Student: The target is a toxin, with this sequence: MKFRFDVTKNSKLIEERGISFEQIIDAIEHGNVLATEIHHNIARYPNQYVFHIEIKNEVYSVPFVIEENGKTFFLKTIFPSRKARKKFLEKQNPGFDFSKPGLE

The starting binder is a nanobody: QLQLVESGGGLVQAGGSMRLSCAASGTITYYYFGWHRQAPGKQRELVARIAGSLTNYDDSVKGRFTISRDNTKNTVYLQMNSLKVEDTAVYYCAAEDAVLSPITGGYAYWGQGTQVTVSS

Predicted structure:
Amino acid sequence: MKFRFDVTKNSKLIEERGISFEQIIDAIEHGNVLATEIHHNIARYPNQYVFHIEIKNEVYSVPFVIEENGKTFFLKTIFPSRKARKKFLEKQNPGFDFSKPGLE
Amino acid sequence: QLQLVESGGGLVQAGGSMRLSCAASGTITYYYFGWHRQAPGKQRELVARIAGSLTNYDDSVKGRFTISRDNTKNTVYLQMNSLKVEDTAVYYCAAEDAVLSPITGGYAYWGQGTQVTVSS
């Protein structure tokens, strides 16, 4: 799989929030994904998903889309998420339980 | 396609310790892992999960079992201490793709299992 992002957005994230898409990608590649969810506002953002990523005891939410090739993930932005931190990290509750029967 | 092989099971006396290993056929970095167990006549149940550094345990094993991962060895472990007769089961390692889970619906890869028998 491949990750893509807007380099101008990345520069703004680094300057304004001290976080980069490269750091997010590194965390994903090291298994620090607490959960992956479908975007809560399906009506406005159909086919958009969200990673919830742990970096140094902080939780970031990273909206993304999957490009037409099915193999490239375009990362849209990075924001710290107090809701995701509470739900997954503080309660030590990863967002998966293997209870699903497989492909749906 | 990720393949998983459990090892380290066997016979142990109550109060004893045992470490299970789950060897993966490839890089495990994109995967969530869980240990499950199935006792005779019972449903398979999740006992421990790991995502990055975050761990979670079923209440029946909390404080006695520890899940861990070594990404350099592509291996996941379950350290089981203070074993009880009710821990007797076949133990299964499972992995789920952490990136693709919303698309796959949470499809998991499973090992063949390893028997743990705790005698009194």
């Amino acid at each position: 799989m491949k990750f893509r992002f807007d380099v101008t957005k990345n520069s703004k994230l680094i300057e304004e929030r001290g976080i980069s898409f490269e750091q997010i990608i590194d965390a994903i590649e090291h298994g620090n994904v607490l959960a992956t969810e479908i975007h809560h506002n399906i009506a406005r953002y159909p086919n958009q998903y969200v990673f919830h990523i742990e970096i140094k005891n902080e939780v970031y939410s990273v909206p993304f889309v999957i490009e037409e090739n099915g193999k490239t993930f375009f990362l849209k932005t990075i924001f710290p998420s107090r809701k995701a931190r509470k739900k997954f990290l503080e309660k030590q509750n990863p967002g998966f339980d293997f209870s699903k029967p497989g492909l749906e | 396609q990720l393949q998983l092989v459990e090892s380290g099971g066997g016979l142990v006396q109550a109060g004893g310790s045992m470490r299970l290993s789950c060897a993966a056929s490839g890089t495990i970095t994109y995967y969530y892992f869980g240990w499950h167990r199935q006792a005779p006549g019972k449903q398979r149940e999740l006992v421990a999960r790991i995502a990055g550094s975050l761990t979670n345990y079923d209440d029946s094993v909390k404080g006695r079992f520890t899940i861990s991962r070594d990404n350099t060895k592509n291996t996941v472990y379950l350290q089981m201490n203070s074993l009880k007769v009710e821990d007797t089961a076949v133990y299964y390692c499972a992995a789920e793709d952490a990136v693709l889970s919303p698309i796959t619906g949470g499809y998991a890869y499973w090992g063949q299992g390893t028997q743990v028998t705790v005698s009194s």

How does it sit on the target?

Tutor: Every structure and binding effect here is computed rather than measured. Numbering runs sequentially along each chain, with no antibody scheme.

In CDR3, binder V99 and L100 cover a hydrophobic patch formed by target M1, F51 and F73. CDR1 lies against target I28, E29 and L34, and G52 in CDR2 makes a backbone hydrogen bond with target G31. Binder R49 rests on target F96, while framework residues gather around target F98. Each candidate is compared with the baseline, the best design so far.

Student: How does Y32I change affinity for the target?

Tutor: It probably leaves it unchanged. The CDR1 tyrosine touches target L34 and F96 and hydrogen-bonds to the A35 backbone, whereas isoleucine only grazes the surface. Binder R49 and A51 also lose target F96, so these contacts seem dispensable. The baseline keeps Y32.

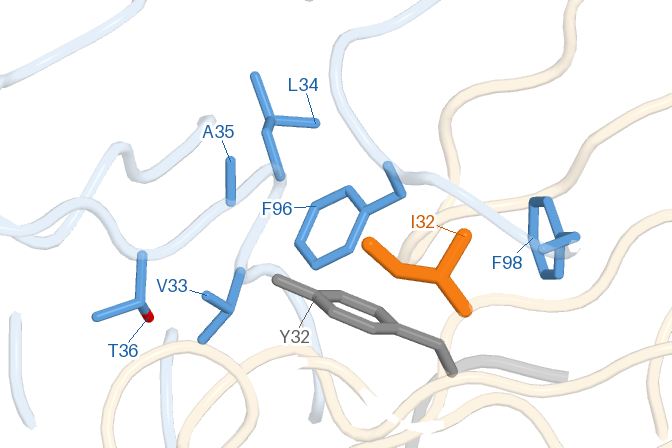
Y32I near target L34, A35 and F96, with the old side chain gray, the new one orange and target residues blue. In every panel, a dashed line is a polar contact in that particular model; the text follows the consensus of the predictions, so the two can differ.

Student: Is P102A an improvement over the baseline?

Tutor: No, it's predicted to be on par. This CDR3 proline rests on target T36 and Y49. Alanine keeps T36 and trades Y49 for E37, which suggests that the ring isn't essential. The proline stays.

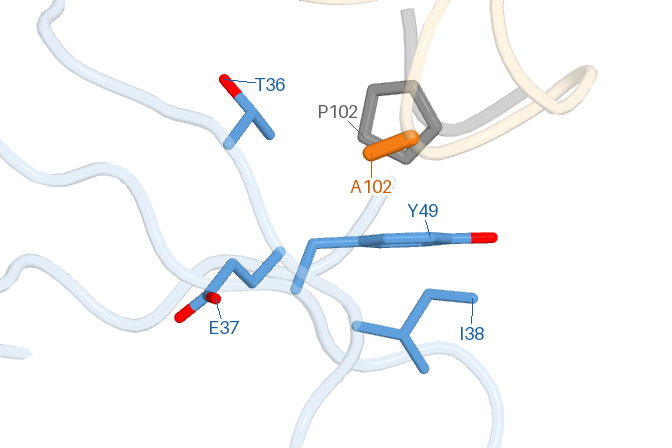
P102A beside target T36, E37 and Y49.

Student: T29N/V99L: good idea or bad idea for binding?

Tutor: Good idea; predicted affinity rises, and this becomes the baseline. In CDR1, asparagine adds a hydrogen bond to the backbone of target E29. Leucine keeps valine's contacts with target M1, F51 and F73 and, being longer, also reaches I28. Either change could account for the gain.

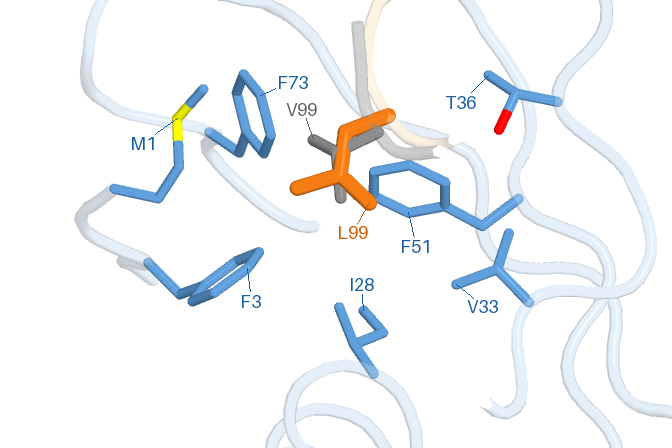
V99L among target M1, I28, F51 and F73.

Student: Can R49S/G52T/P102K out-bind the baseline?

Tutor: No, it's predicted to fall far short, with no reliable placement on the target. In the baseline, R49 lies on target P94 and F96, G52 bonds to target G31, and P102 covers target T36 to I38 and Y49. Serine may be too short, threonine may crowd the backbones, and lysine may bury a charge, but their effects can't be separated.

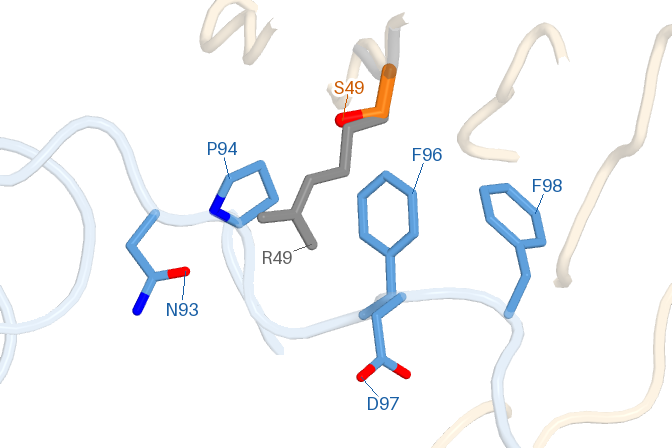
R49S laid onto the baseline's pose, near target P94 and F96.

Student: What does G52T/G106E/Y107S do to affinity?

Tutor: It probably lowers it sharply, and the binding geometry is uncertain. In the baseline's CDR3, G106 skims target K100 and Y107 lies on target G102 and L103. Replacing two glycines could restrict the loops' shapes. The recurrence of G52T makes it a suspect, though it isn't isolated.

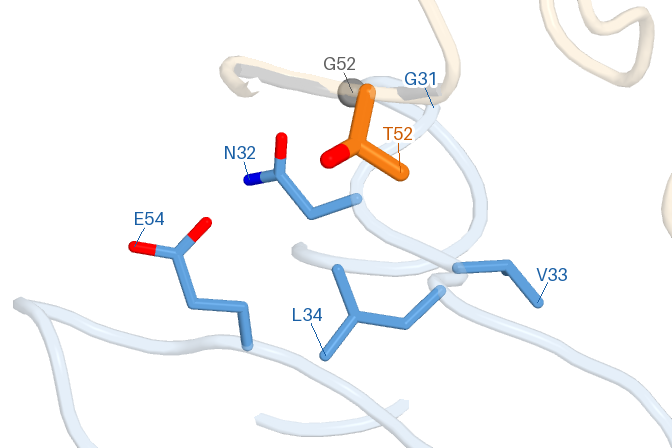
G52T near target G31, N32 and V33.

Student: Does L99I/I103L improve on the baseline?

Tutor: No, it's a predicted step backward. Binder position 99 loses target I28, and position 103 loses target I66. Leucine and isoleucine are equal in size but branch at different carbons, so shape seems to matter as well as hydrophobicity.

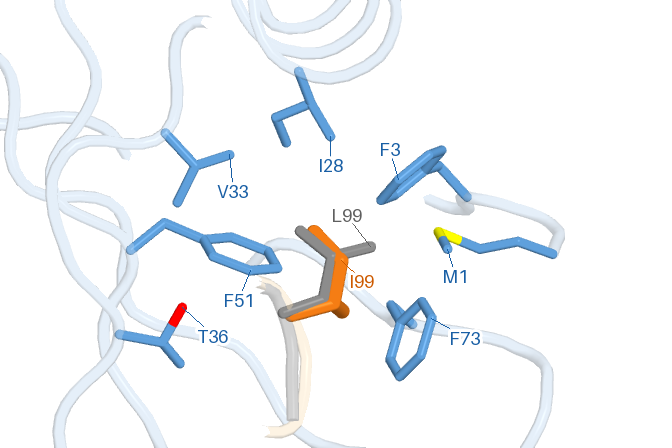
L99I among target M1, I28, F51 and F73.

Student: Is A95G/L100V/S101E a good idea or a bad one?

Tutor: A bad one; predicted binding drops steeply, and no dependable pose emerges. Baseline L100 contacts target M1 and F73, while A95 and S101 only brush target F98 and T36, respectively. Valine may lack the reach, glycine may loosen CDR3, and glutamate brings a charge close to a hydrophobic patch.

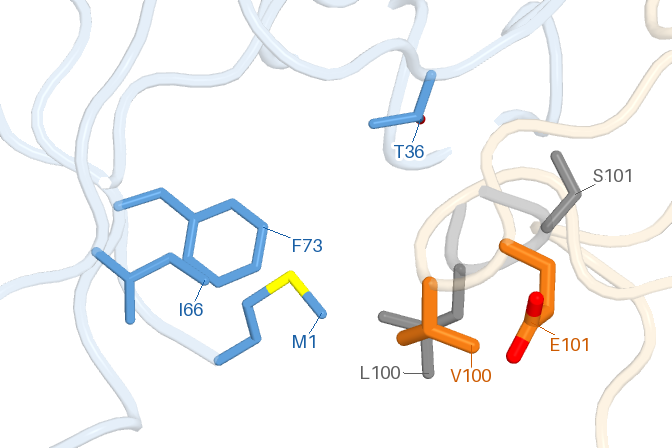
L100V and S101E near target M1, T36 and F73.

Student: Can G34W/L99A/L100F beat the baseline?

Tutor: No, it's expected to bind far worse, and there's no trustworthy complex to inspect. Tryptophan may not fit where G34, in CDR1, just meets target F98. Alanine removes most of the side chain covering target I28 and F51, and phenylalanine adds bulk beside target F73. Any of these could hurt.

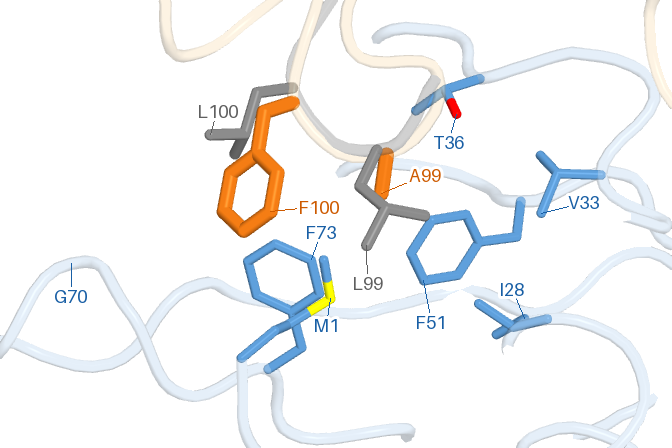
L99A and L100F near target M1, I28, F51 and F73.

Student: How does A94V affect affinity?

Tutor: It probably makes little difference, so A94 stays. Either side chain at this framework position touches target F98. Binder R49 and A108 gain contact with that ring while Y107 loses target L103, with no net benefit.

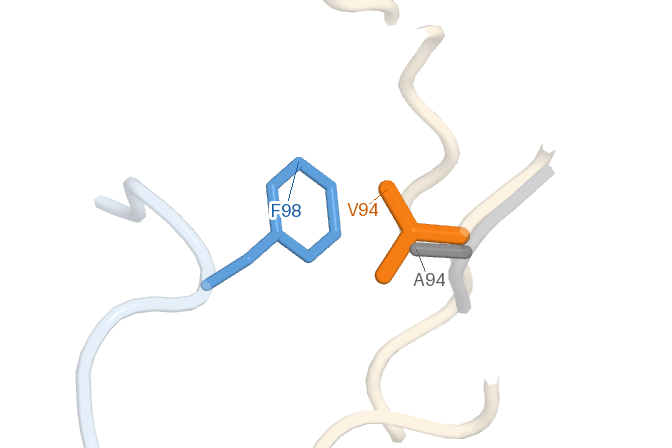
A94V beside target F98.

Student: Is Y107L an improvement?

Tutor: No, the prediction puts it level with the baseline, which is kept. Tyrosine lies against target G102 and L103, and leucine hardly reaches G102. That contact near the target's chain end apparently contributes little.

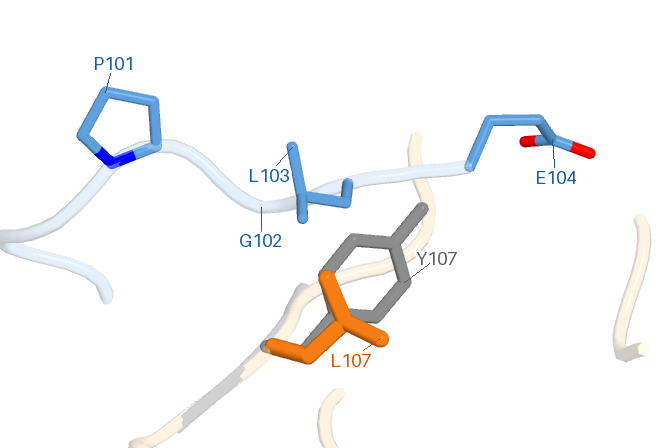
Y107L near target G102 and L103.

Student: G34N/G52T/G105L: good or bad for binding?

Tutor: Bad; modelled binding falls a long way, leaving no convincing pose. Baseline G34 sits near target F98, G52 pairs with target G31, and G105 in CDR3 skims target K100 and P101. Glycine allows close approaches and unusual backbone angles, and at least one of these sites may need that.

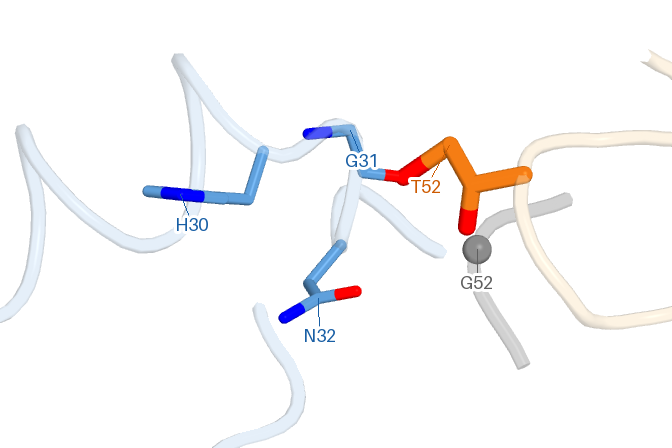
G52T beside target H30, G31 and N32.

Student: Can L54V/P102A/Y107I bind more tightly than the baseline?

Tutor: No, it's predicted to fall short. In CDR2, L54 touches target L34, L89, Q92 and P94, and valine keeps only L34. Alanine gives up target I38, and isoleucine loses target L103. P102A and a similar change at 107 are each tolerated alone, so the cost may come from L54V or from small losses adding up.

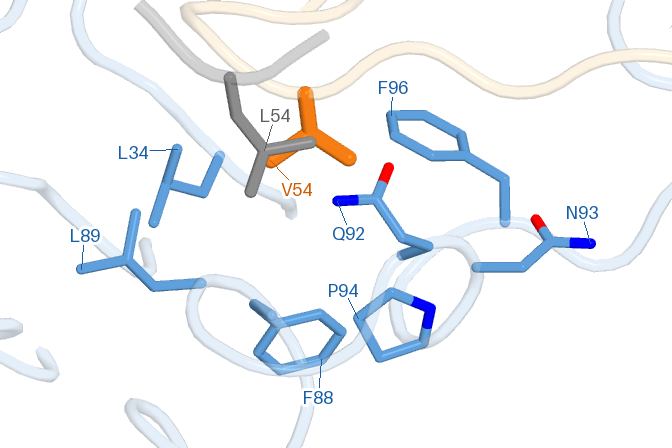
L54V near target L34, L89, Q92 and P94.

Student: How does L99F change affinity?

Tutor: It probably lowers it greatly. Phenylalanine keeps target M1, I28, F51 and F73 and even adds V33, while binder Y107 loses target G102. Those contacts don't explain so large a drop. Perhaps a rigid, flat ring fits poorly in a space that suits leucine.

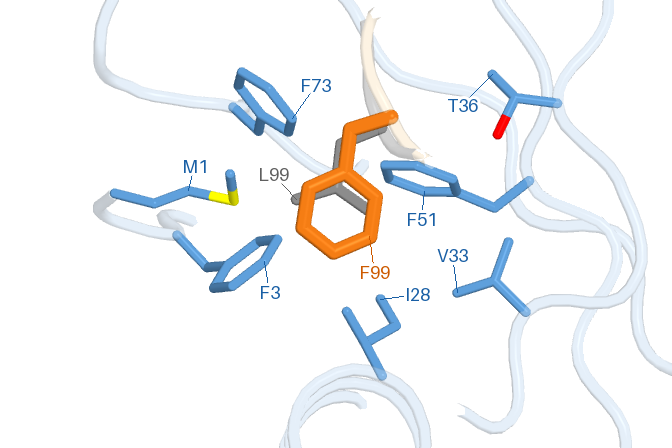
L99F among target I28, V33, F51 and F73.

Student: Is G52Y/P102L better than the baseline?

Tutor: No, it's a large predicted step backward, with no settled binding mode. Tyrosine puts a big ring where the binder's backbone meets target G31, and leucine replaces a compact proline against target T36 and Y49. Suspicion again falls on losing G52, though P102L may contribute.

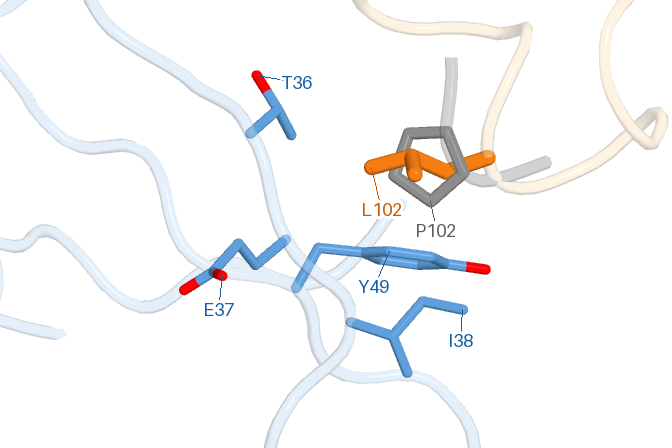
P102L beside target T36, E37, I38 and Y49.

Student: A98L: good idea or bad?

Tutor: Bad idea; expected binding drops. Both residues at this CDR3 position touch target V33 and hydrogen-bond through their backbone to target T36. But neighboring binder L99 loses target I28, so the extra bulk may nudge it out of place. A new contact between binder W110 and target F98 doesn't compensate.

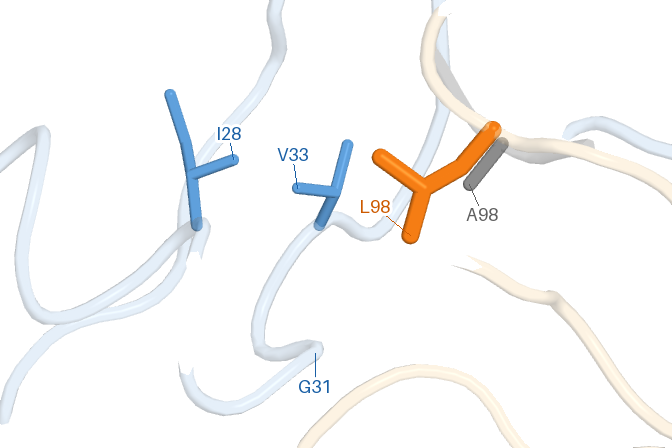
A98L near target I28, G31 and V33.

Student: Can N29T/L54V/S101A out-bind the baseline?

Tutor: Yes, it's predicted to, and it becomes the new baseline. The pose shifts. Threonine, back at 29, keeps the bond to target E29 and also touches H30 and G31. V54 holds target L89 and Q92 but releases L34 and P94, and A101 has no lasting contact where serine brushes target T36.

Binder Y32 and R69 gain hydrogen bonds to the backbones of target L34 and G31, respectively, while some packing on target F96 and F98 goes. The new seating may explain the gain, but no single change can be credited, and L54V also appears in a weaker candidate.

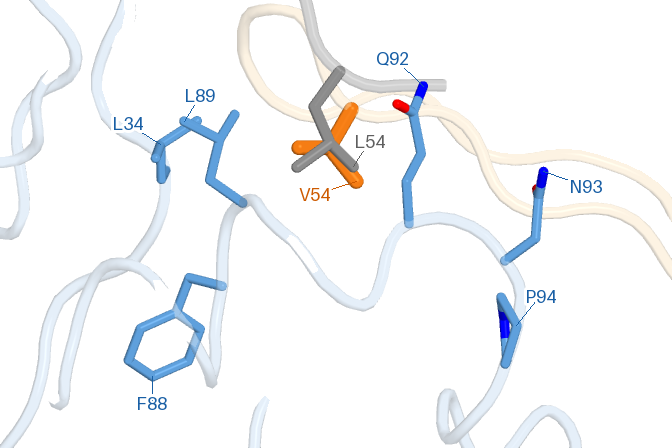
L54V near target L34, L89 and Q92.

Student: What happens to affinity with T29H/L100F/Y107V?

Tutor: It probably falls a great deal. Histidine keeps target E29 but loses H30 and G31, and the new hydrogen bonds from binder Y32 and R69 vanish. F100 adds target M1 and I66 to its F73 contact, and V107 only grazes target G102. The larger residues at 29 or 100 may disturb the close seating.

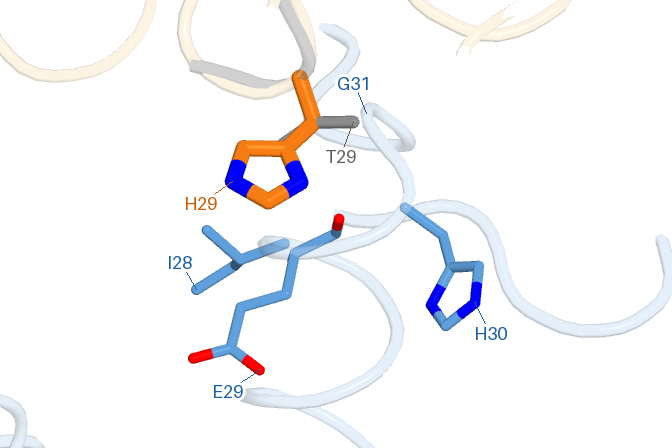
T29H beside target E29, H30 and G31.

Student: Is Y32H an improvement over the baseline?

Tutor: Yes, a predicted improvement, and it's carried forward. Tyrosine rests on target L34 and bonds to the L34 and A35 backbones. Histidine bonds to the backbone of target V33 instead, and binder A98 regains contact with V33. A smaller ring that can still hydrogen-bond may suit this spot. Isoleucine's side chain can't make that bond, which fits its tie in the starting design.

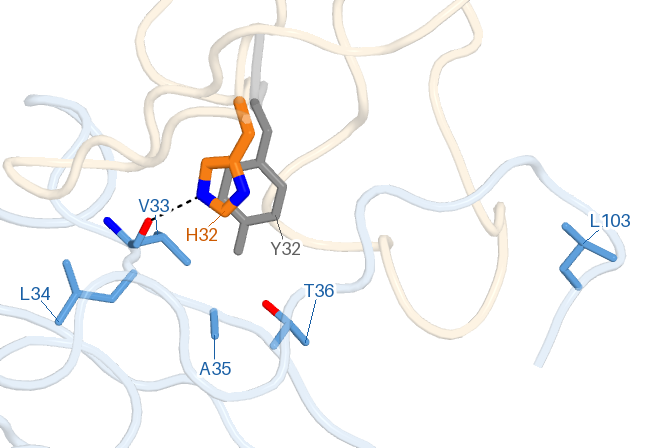
Y32H near target V33, L34 and A35.

Student: Which design comes out best overall?

Tutor: The one carrying Y32H/L54V/V99L/S101A relative to the start. It's predicted to bind far better than the starting design, with a confidently modelled interface. Its sequence is: QLQLVESGGGLVQAGGSMRLSCAASGTITYYHFGWHRQAPGKQRELVARIAGSVTNYDDSVKGRFTISRDNTKNTVYLQMNSLKVEDTAVYYCAAEDALLAPITGGYAYWGQGTQVTVSS

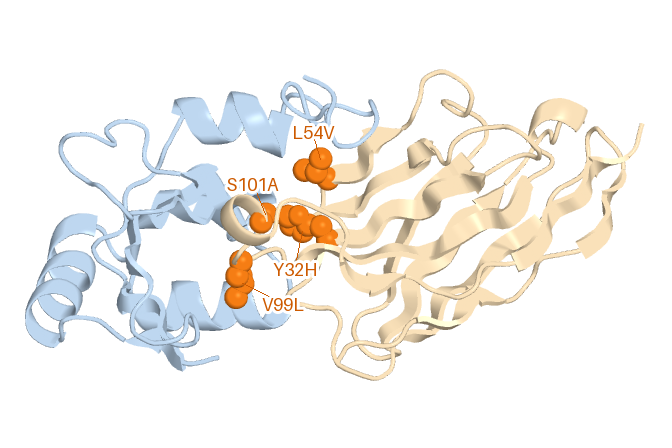
The final complex, with the target pale blue, the binder pale orange and the side chains changed by Y32H/L54V/V99L/S101A as orange spheres.

Student: So what does this target want from a binder?

Tutor: The predictions favor well-fitted hydrophobic side chains over target M1, I28, F51 and F73. That means leucine at binder 99, supported by Y30 and L100, with a small A98 beside it and P102 and I103 against target Y49.

They also favor hydrogen bonds to the target's backbone from E29 to V33, supplied by compact, polar T29 and H32 and by framework R69 and N71. In CDR2, S53 and N56 bond to target E54 and Q92, and V54 rests on target L89. Binder positions 94 and 107 appear more forgiving.

They disfavor an aromatic ring at 99 and extra bulk at 98, even when contacts are added. G52 is best left as glycine, since every candidate replacing it fares far worse, although always alongside other changes.